Substitutions in a minibinder against ALG13

The target was ALG13, a subunit of a UDP-N-acetylglucosamine transferase involved in N-linked glycosylation. Its site was a patch of helices and neighboring loops, which the 88-residue starting binder met with its third and fourth helices.

Target sequence: MGKNVFVTVGTTSFDELISCVCSDRCTSILRELGYNRMILQIGRGTVEPELYSTPNFSIEVFRYKDSLLQDIRNADLVISHAGAGCCLETLEEKKHLIVVINEKLMSNHQLELAKQLHQDGHLYYSTCSTLGNTLKSMDSSSLKVFPPGQPEKFSEFLDKAVGFT

Starting binder: SDEMREVFEEFRRLFRELVEAIKEGDREKIEEAYRRIKDFLKEVKEKVKKNPEFEELYDGMQIVVYIILKKAGVEDLAEEFLEFVLNQ

Predicted structure:
């Protein structure tokens, strides 16, 4: 039984991400990793991928739903734009999450914060250009959702997160 | 932009207040800092409506607040914050 990936841009548009995940490169990597089904929420985007199915991989597309909870629960991996709603739901459901950001629009402060969250094992982050590499290097067994309290490390994390140094 | 920098700097100030309250373990201070962050996020949402460039900053701030509340074990505020985010 193959694995499911849920890709979402919420109700917004992120045509570059849609094109990226549907590319031959990304779909080939996903198949090599054992995924055989992609559910893709394109929101108000203008790129509508062709529904295509090979014997080992299928893409299903939708724009809007009242709730994404079932799609998140059914997924073995969620690839999301940097929308807080989906990201938080995915983390609450303890699913593996890759957040894809538009690095042309991010400030150095936003990039630093994203790097810190990744280093603490809460999520992976990527851009469209690095997504294939992120998929290949991902070690799902090392991803920490919310580790047990470690007061010294928690204090250190908080200081880094707000840039108190 | 100057406006985006100002928004980020104000968030850092408010977030620092939350972090310090968490370190002190002072529930009343935690609730006050959390409320101020929510009020600020409502203001930023209005900026997002006018300029979508703010959306990634806005989402990042929400993600960071949620994660800090979860790591601090303030589960009731984390759950409330999740609902706040989803209802926006």
């Amino acid at each position: 039984m193959g694995k499911n990936v849920f890709v979402t841009v919420g109700t917004t548009s992120f045509d570059e991400l849609i094109s990226c995940v549907c590319s031959d490169r990304c779909t080939s990597i996903l198949r090599e990793l054992g995924y055989n089904r992609m559910i893709l929420q394109i929101g108000r985007g203008t790129v509508e991928p062709e529904l295509y199915s090979t014997p080992n991989f299928s893409i299903e597309v939708f724009r809007y739903k009242d709730s994404l909870l079932q799609d998140i629960r059914n997924a073995d991996l969620v690839i999301s734009h940097a929308g807080a709603g989906c990201c938080l739901e995915t983390l609450e459901e303890k699913k593996h999450l890759i957040v894809v950001i538009n690095e042309k629009l991010m400030s150095n402060h936003q990039l630093e914060l994203a790097k810190q969250l990744h280093q603490d094992g809460h999520l992976y982050y990527s851009t469209c250009s690095t997504l294939g590499n992120t998929l290949k290097s991902m070690d799902s067994s090392s991803l920490k959702v919310f580790p047990p309290g470690q007061p010294e490390k928690f204090s250190e994390f908080l200081d880094k997160a707000v840039g108190f140094t | 932009s100057d406006e985006m920098r100002e928004v980020f700097e104000e968030f850092r100030r408010l977030f620092r207040e939350l972090v310090e309250a968490i370190k002190e373990g002072d529930r009343e201070k935690i609730e006050e800092a959390y409320r101020r962050i929510k009020d600020f996020l409502k203001e930023v949402k209005e900026k997002v409506k006018k300029n979508p460039e703010f959306e990634e900053l806005y989402d990042g701030m929400q993600i960071v607040v949620y994660i800090i509340l979860k790591k601090a074990g303030v589960e009731d505020l984390a759950e409330e914050f999740l609902e706040f985010v989803l209802n926006q």

Every structure and binding outcome here was computed, and none was measured. Each design was compared with the baseline, the best design up to that point.

The first design was F15Y+Q62L+Y66F. Binder Phe15 had no steady contact, Gln62 lay against target Ala84, and Tyr66 touched target Leu88 and hydrogen-bonded to Glu92. Predicted binding was weaker. Tyr15 reached target Leu158, but Phe66 lacked the hydroxyl for Glu92, and binder Asp59 lost its bond to the target's Ala84 backbone. Those polar losses may have outweighed the gain.

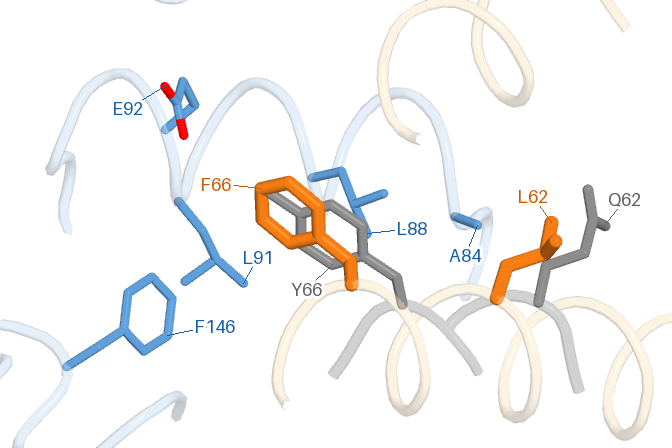
Y66F and Q62L near target Ala84, Leu88 and Glu92, with old side chains gray, new ones orange and target residues blue. Only one of the repeated predictions is pictured each time, with dashes for its possible hydrogen bonds; the discussion ignores those that don't recur across predictions.

Next, L82K replaced a binder leucine resting on target Leu88 and Glu92. Predicted binding was essentially unchanged. The lysine kept both neighbors but formed no salt bridge, perhaps because binder Tyr66 and Lys70 already served Glu92.

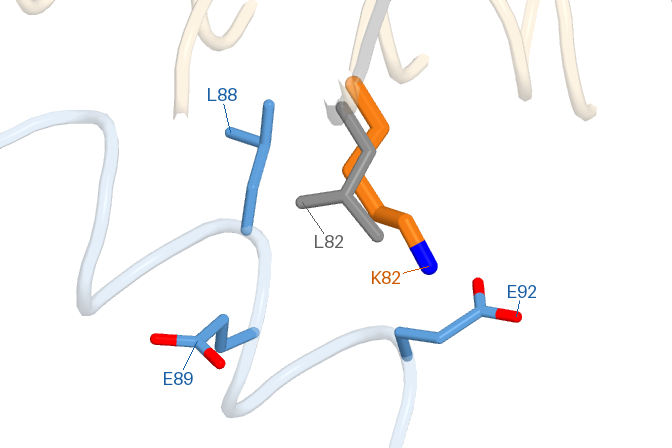
L82K beside target Leu88, Glu89 and Glu92.

R12V changed an arginine in the binder's first helix that only grazed target Val162. Computed binding went up, and this became the baseline. Val12 nestled among target Leu158, Asp159, Val162 and Phe164, while binder residues 13, 15 and 19 also gained contacts. A compact nonpolar side chain probably let the helix settle against this largely hydrophobic stretch.

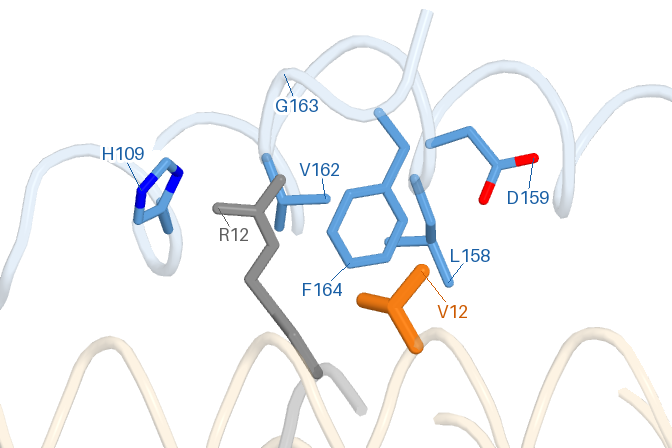
R12V with target Leu158, Asp159, Val162 and Phe164.

Q62Y put an aromatic ring where the binder's glutamine met target Ala84. Predicted binding was far weaker, and the complex could not be placed with confidence. There may have been too little room, though no reliable contacts were available to check that.

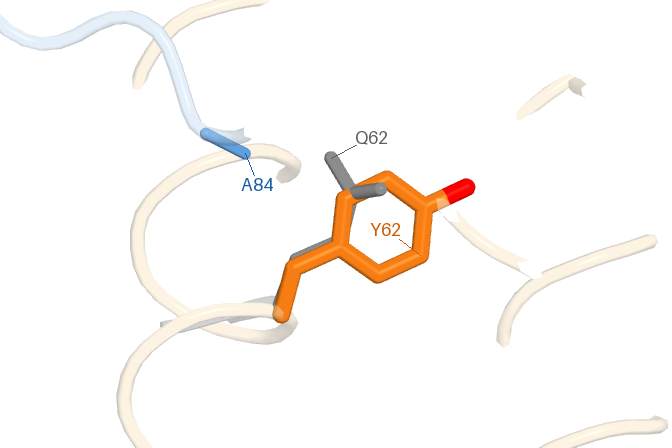
Q62Y next to target Ala84.

In Y66M+K70I+L86K, the outgoing Tyr66 touched target Leu88 and Leu91 and bonded to Glu92, Lys70 paired with Glu92 and touched Phe146, and Leu86 covered target Gly85 and Glu89. The design underperformed badly in silico. Met66 retained only Leu88, Ile70 just brushed Leu91, and Lys86 found no steady partner. Leaving Glu92 without its polar partners was one plausible cost.

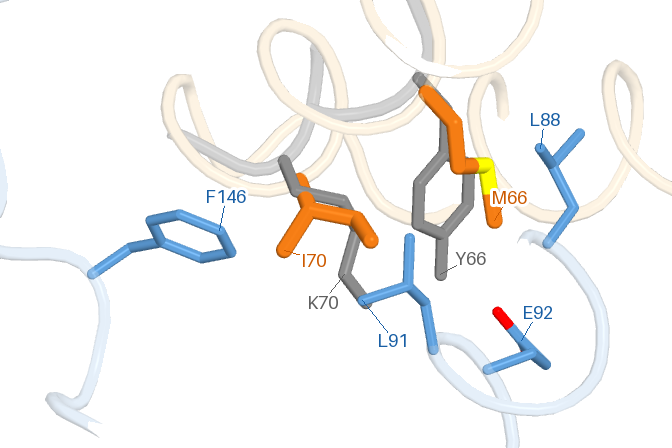
Y66M and K70I near target Leu88, Leu91, Glu92 and Phe146.

I22E+K70M+L86R altered the same Lys70 and Leu86, along with binder Ile22, which skimmed target Pro151. Computed binding fell sharply. Arg86 formed a salt bridge with target Glu89, but Met70 could not keep the one to Glu92, and the first helix lost contacts with target Phe164 and Ser155. The new ion pair apparently could not compensate.

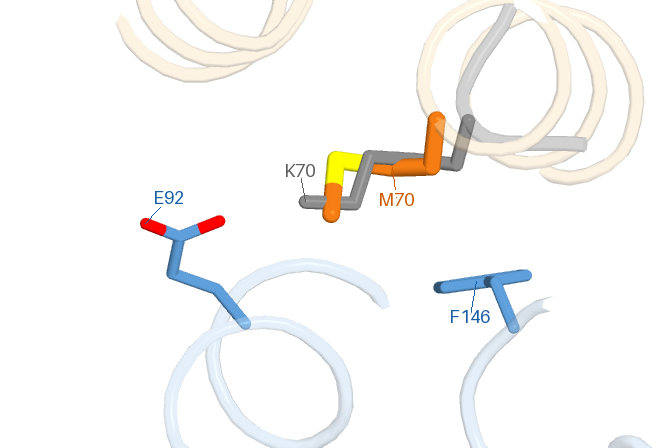
K70M with target Glu92 and Phe146.

Then came E9F+E56R+F81L. Binder Glu9 touched target Val162 and Phe164, Glu56 touched Leu105 and Gln110, and Phe81 scarcely reached Leu88. Predicted binding hardly moved. Phe9 kept Val162, Arg56 kept Gln110, and Leu81 had no steady contact, suggesting that the lost packing mattered little.

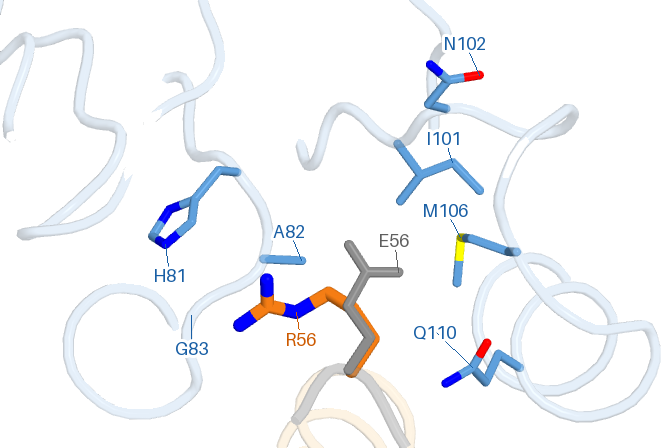
E56R near target Ile101, Asn102 and Gln110.

G60L+Y66W+K71D changed the third helix. Binder Gly60 was barely within reach of target Leu113, Tyr66 still met Leu88, Leu91 and Glu92, and Lys71 lay against target His122 and Gly149. This design outperformed the baseline in silico and replaced it. Leu60 filled space beside target Gln110 and Leu113, and Trp66 spread over Leu88, Leu91, Glu92 and Phe146, giving up the hydrogen bond. Asp71 hydrogen-bonded to His122 and the Gly149 backbone. Fuller packing and new polar bonds could both have helped, but no substitution was tested alone.

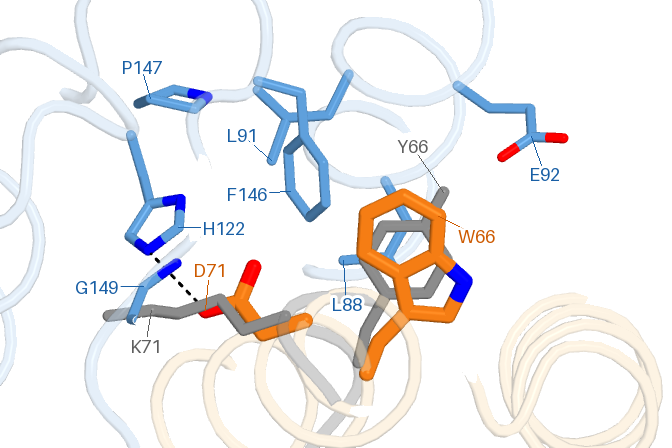
K71D and Y66W among target Leu88, Leu91, Glu92, His122, Phe146 and Gly149.

E53M replaced a binder glutamate at the fringe of target Leu105 and Gln110. Computed binding stayed level. Met53 leaned on Leu105 while binder Glu56 lost target Ala82, possibly an even trade.

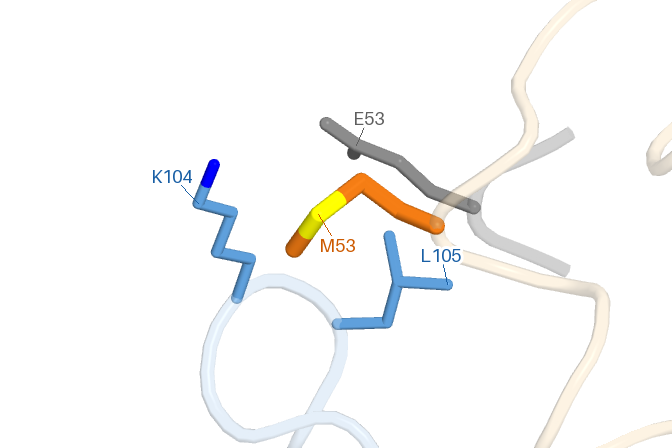
E53M beside target Lys104 and Leu105.

L82K was then tried on the Trp66 baseline, where binder Leu82 touched target Leu88. Predicted binding was improved, and the lysine was carried forward. It now formed a salt bridge with target Glu92, while binder Lys70 lost its own. With the Tyr66 hydroxyl gone, Glu92 may have been freer to accept this partner, which would explain the difference from the earlier attempt.

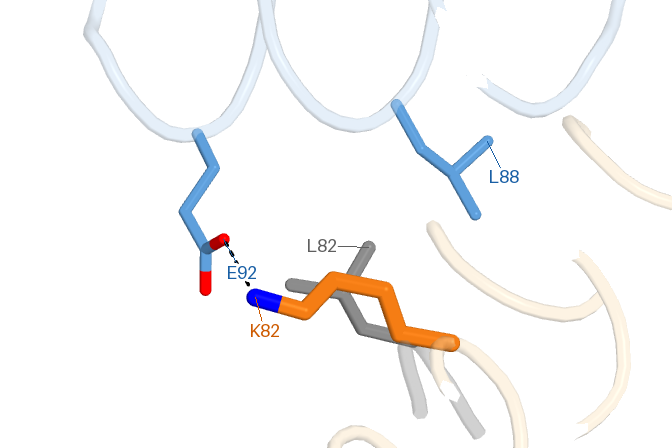
L82K with target Leu88 and Glu92.

In R13Q+R16L+L57F, binder Arg13 had touched target Phe164, Arg16 had paired with Asp159, and Leu57 had met His109 and Gln110. Computed binding went down. Phe57 shifted to Gln110 and Leu113, Gln13 made no steady contact, and Leu16 touched Ser155 in place of the salt bridge. Binder Val12 also lost contacts, so a loosened first helix was a likely contributor.

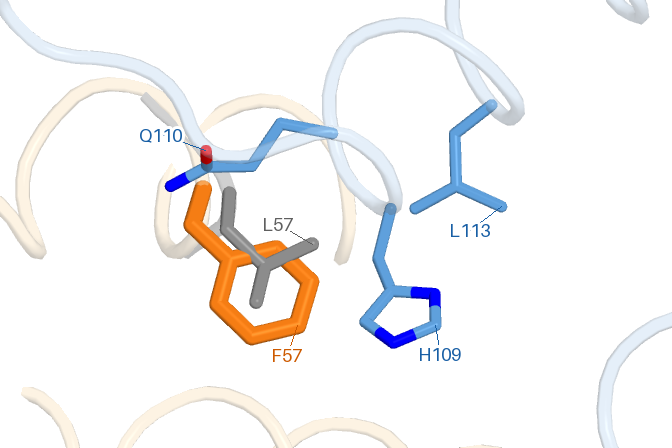
L57F near target His109, Gln110 and Leu113.

V64F enlarged a binder residue facing target Leu117 and Phe154. Predicted binding was about the same. The ring added target Leu113 and Gln116, but binder residues 9, 12 and 15 each shed contact, perhaps cancelling the gain.

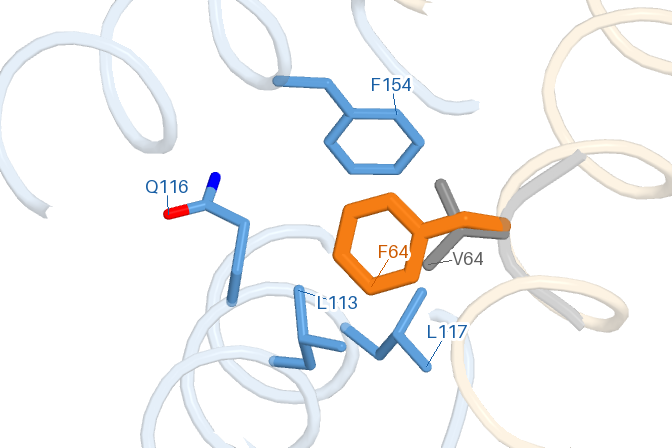
V64F among target Leu113, Gln116, Leu117 and Phe154.

V85Y replaced a fourth-helix valine seated on target Ala84 and Leu88. Predicted binding was greatly reduced. Tyr85 hydrogen-bonded to the target's Gly85 backbone but left Leu88, and binder Leu86 lost Gly85. The ring was probably too bulky for this close approach.

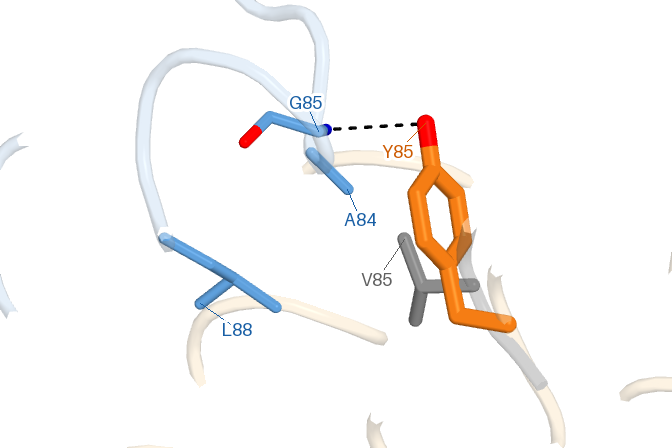
V85Y against target Ala84, Gly85 and Leu88.

P52W+I63M+K70H followed. Binder Pro52 and Lys70 made only glancing contact with target Leu105 and Glu92, respectively, while Ile63 sat among Ala84, Cys87 and Leu88. The design underperformed in silico. Trp52 reached Leu105, His70 reached Phe146, and Met63 kept the same neighbors. Binder Trp66 lost target Leu91, but the contacts offered no clear explanation.

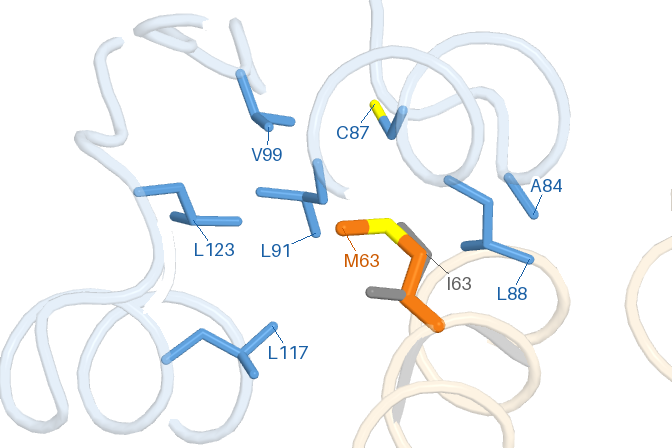
I63M near target Ala84, Cys87, Leu88 and Leu91.

F15A+V64F combined removal of a binder ring touching target Phe154, Ser155 and Leu158 with enlargement of the valine facing Leu117 and Phe154. Predicted binding was stronger, and both substitutions entered the baseline. Ala15 kept Leu158, while Phe64 met Leu113, Gln116, Leu117, Phe154 and now Phe157. Since V64F alone had been neutral, trimming position 15 probably made room for the new ring, although F15A was never tried alone.

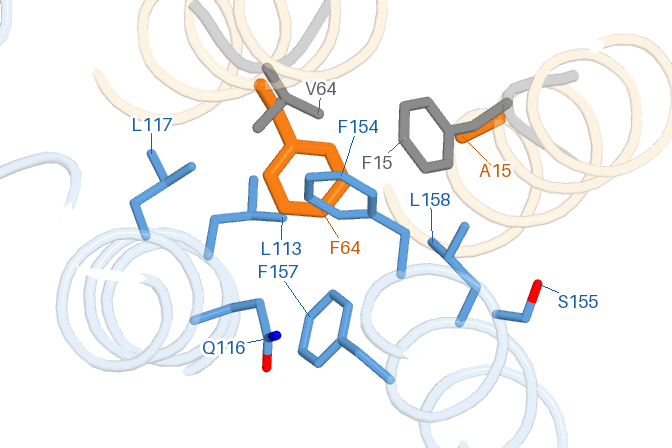
V64F and F15A with target Leu113, Leu117, Phe154, Phe157 and Leu158.

E9L+R16K changed binder Glu9, now beside target Thr165, and Arg16, which touched Leu158 and paired with Asp159. Computed binding held steady. Leu9 made only faint contacts, and Lys16 preserved both of the arginine's interactions, suggesting that either positive side chain would serve.

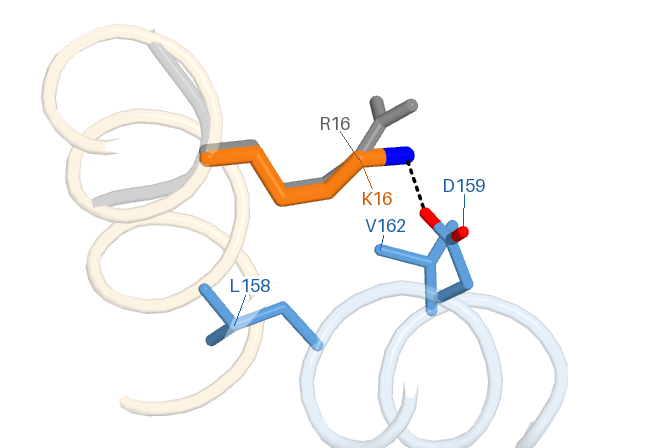
R16K with target Leu158, Asp159 and Val162.

E9L+R16K+I68V repeated that pair and shortened binder Ile68, which touched target Phe154. Predicted binding was again unchanged. Leu9 met Thr165, Lys16 kept the salt bridge, and Val68 still reached Phe154, so the missing methyl group seemed dispensable.

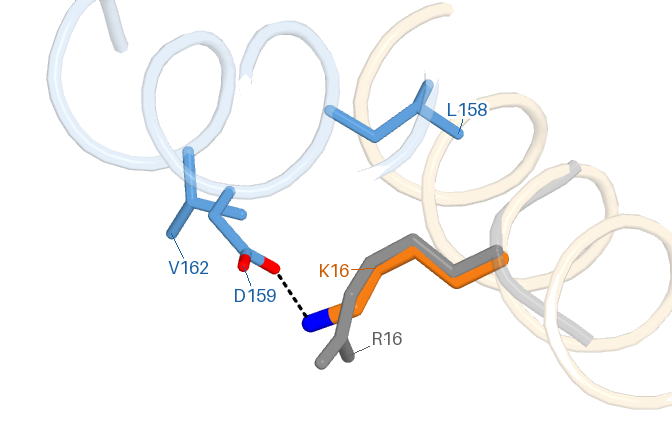
R16K, in the design with I68V, near target Leu158 and Asp159.

The best design overall carried R12V+F15A+G60L+V64F+Y66W+K71D+L82K. Its predicted binding was far stronger than the start's, with a confidently modelled interface.

Final binder: SDEMREVFEEFVRLARELVEAIKEGDREKIEEAYRRIKDFLKEVKEKVKKNPEFEELYDLMQIFVWIILKDAGVEDLAEEFKEFVLNQ

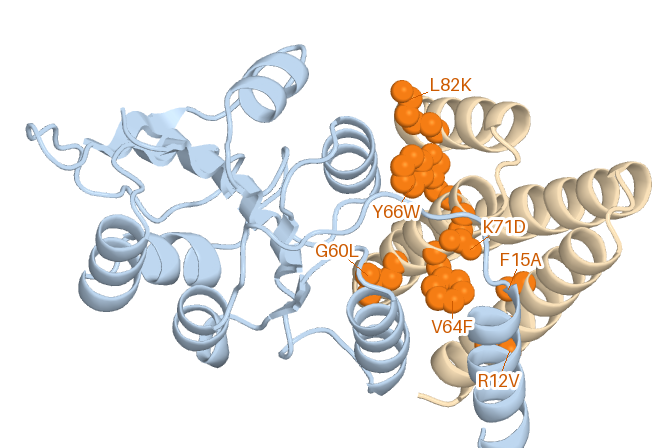
The final complex, with the target pale blue, the binder pale orange and the substituted side chains as orange spheres.

For this target, the predictions favored a hydrophobic core on the binder's third helix: Leu60 toward target Leu113, Ile63 and Trp66 over Leu88, Ile67 by Leu117 and Phe146, and Phe64 against Phe154 and Phe157, provided position 15 was small. On the first helix, they favored a compact nonpolar residue at 12, facing target Leu158 and Val162. Around that core, the preferred designs had binder Asp59 bonding to the target's Ala84 backbone, Asp71 at the Gly149 loop, arginine or lysine at 16 for Asp159, and Lys82 for Glu92 once Trp66 was present.

The predictions argued most clearly against tyrosine at binder positions 62 and 85, where the binder ran close to target Ala84. Replacing Lys70 or Leu86, or removing the charge at 16, also accompanied weaker computed binding, though only in combination with other substitutions. Added contacts did little for predicted binding when they came at the expense of contacts elsewhere.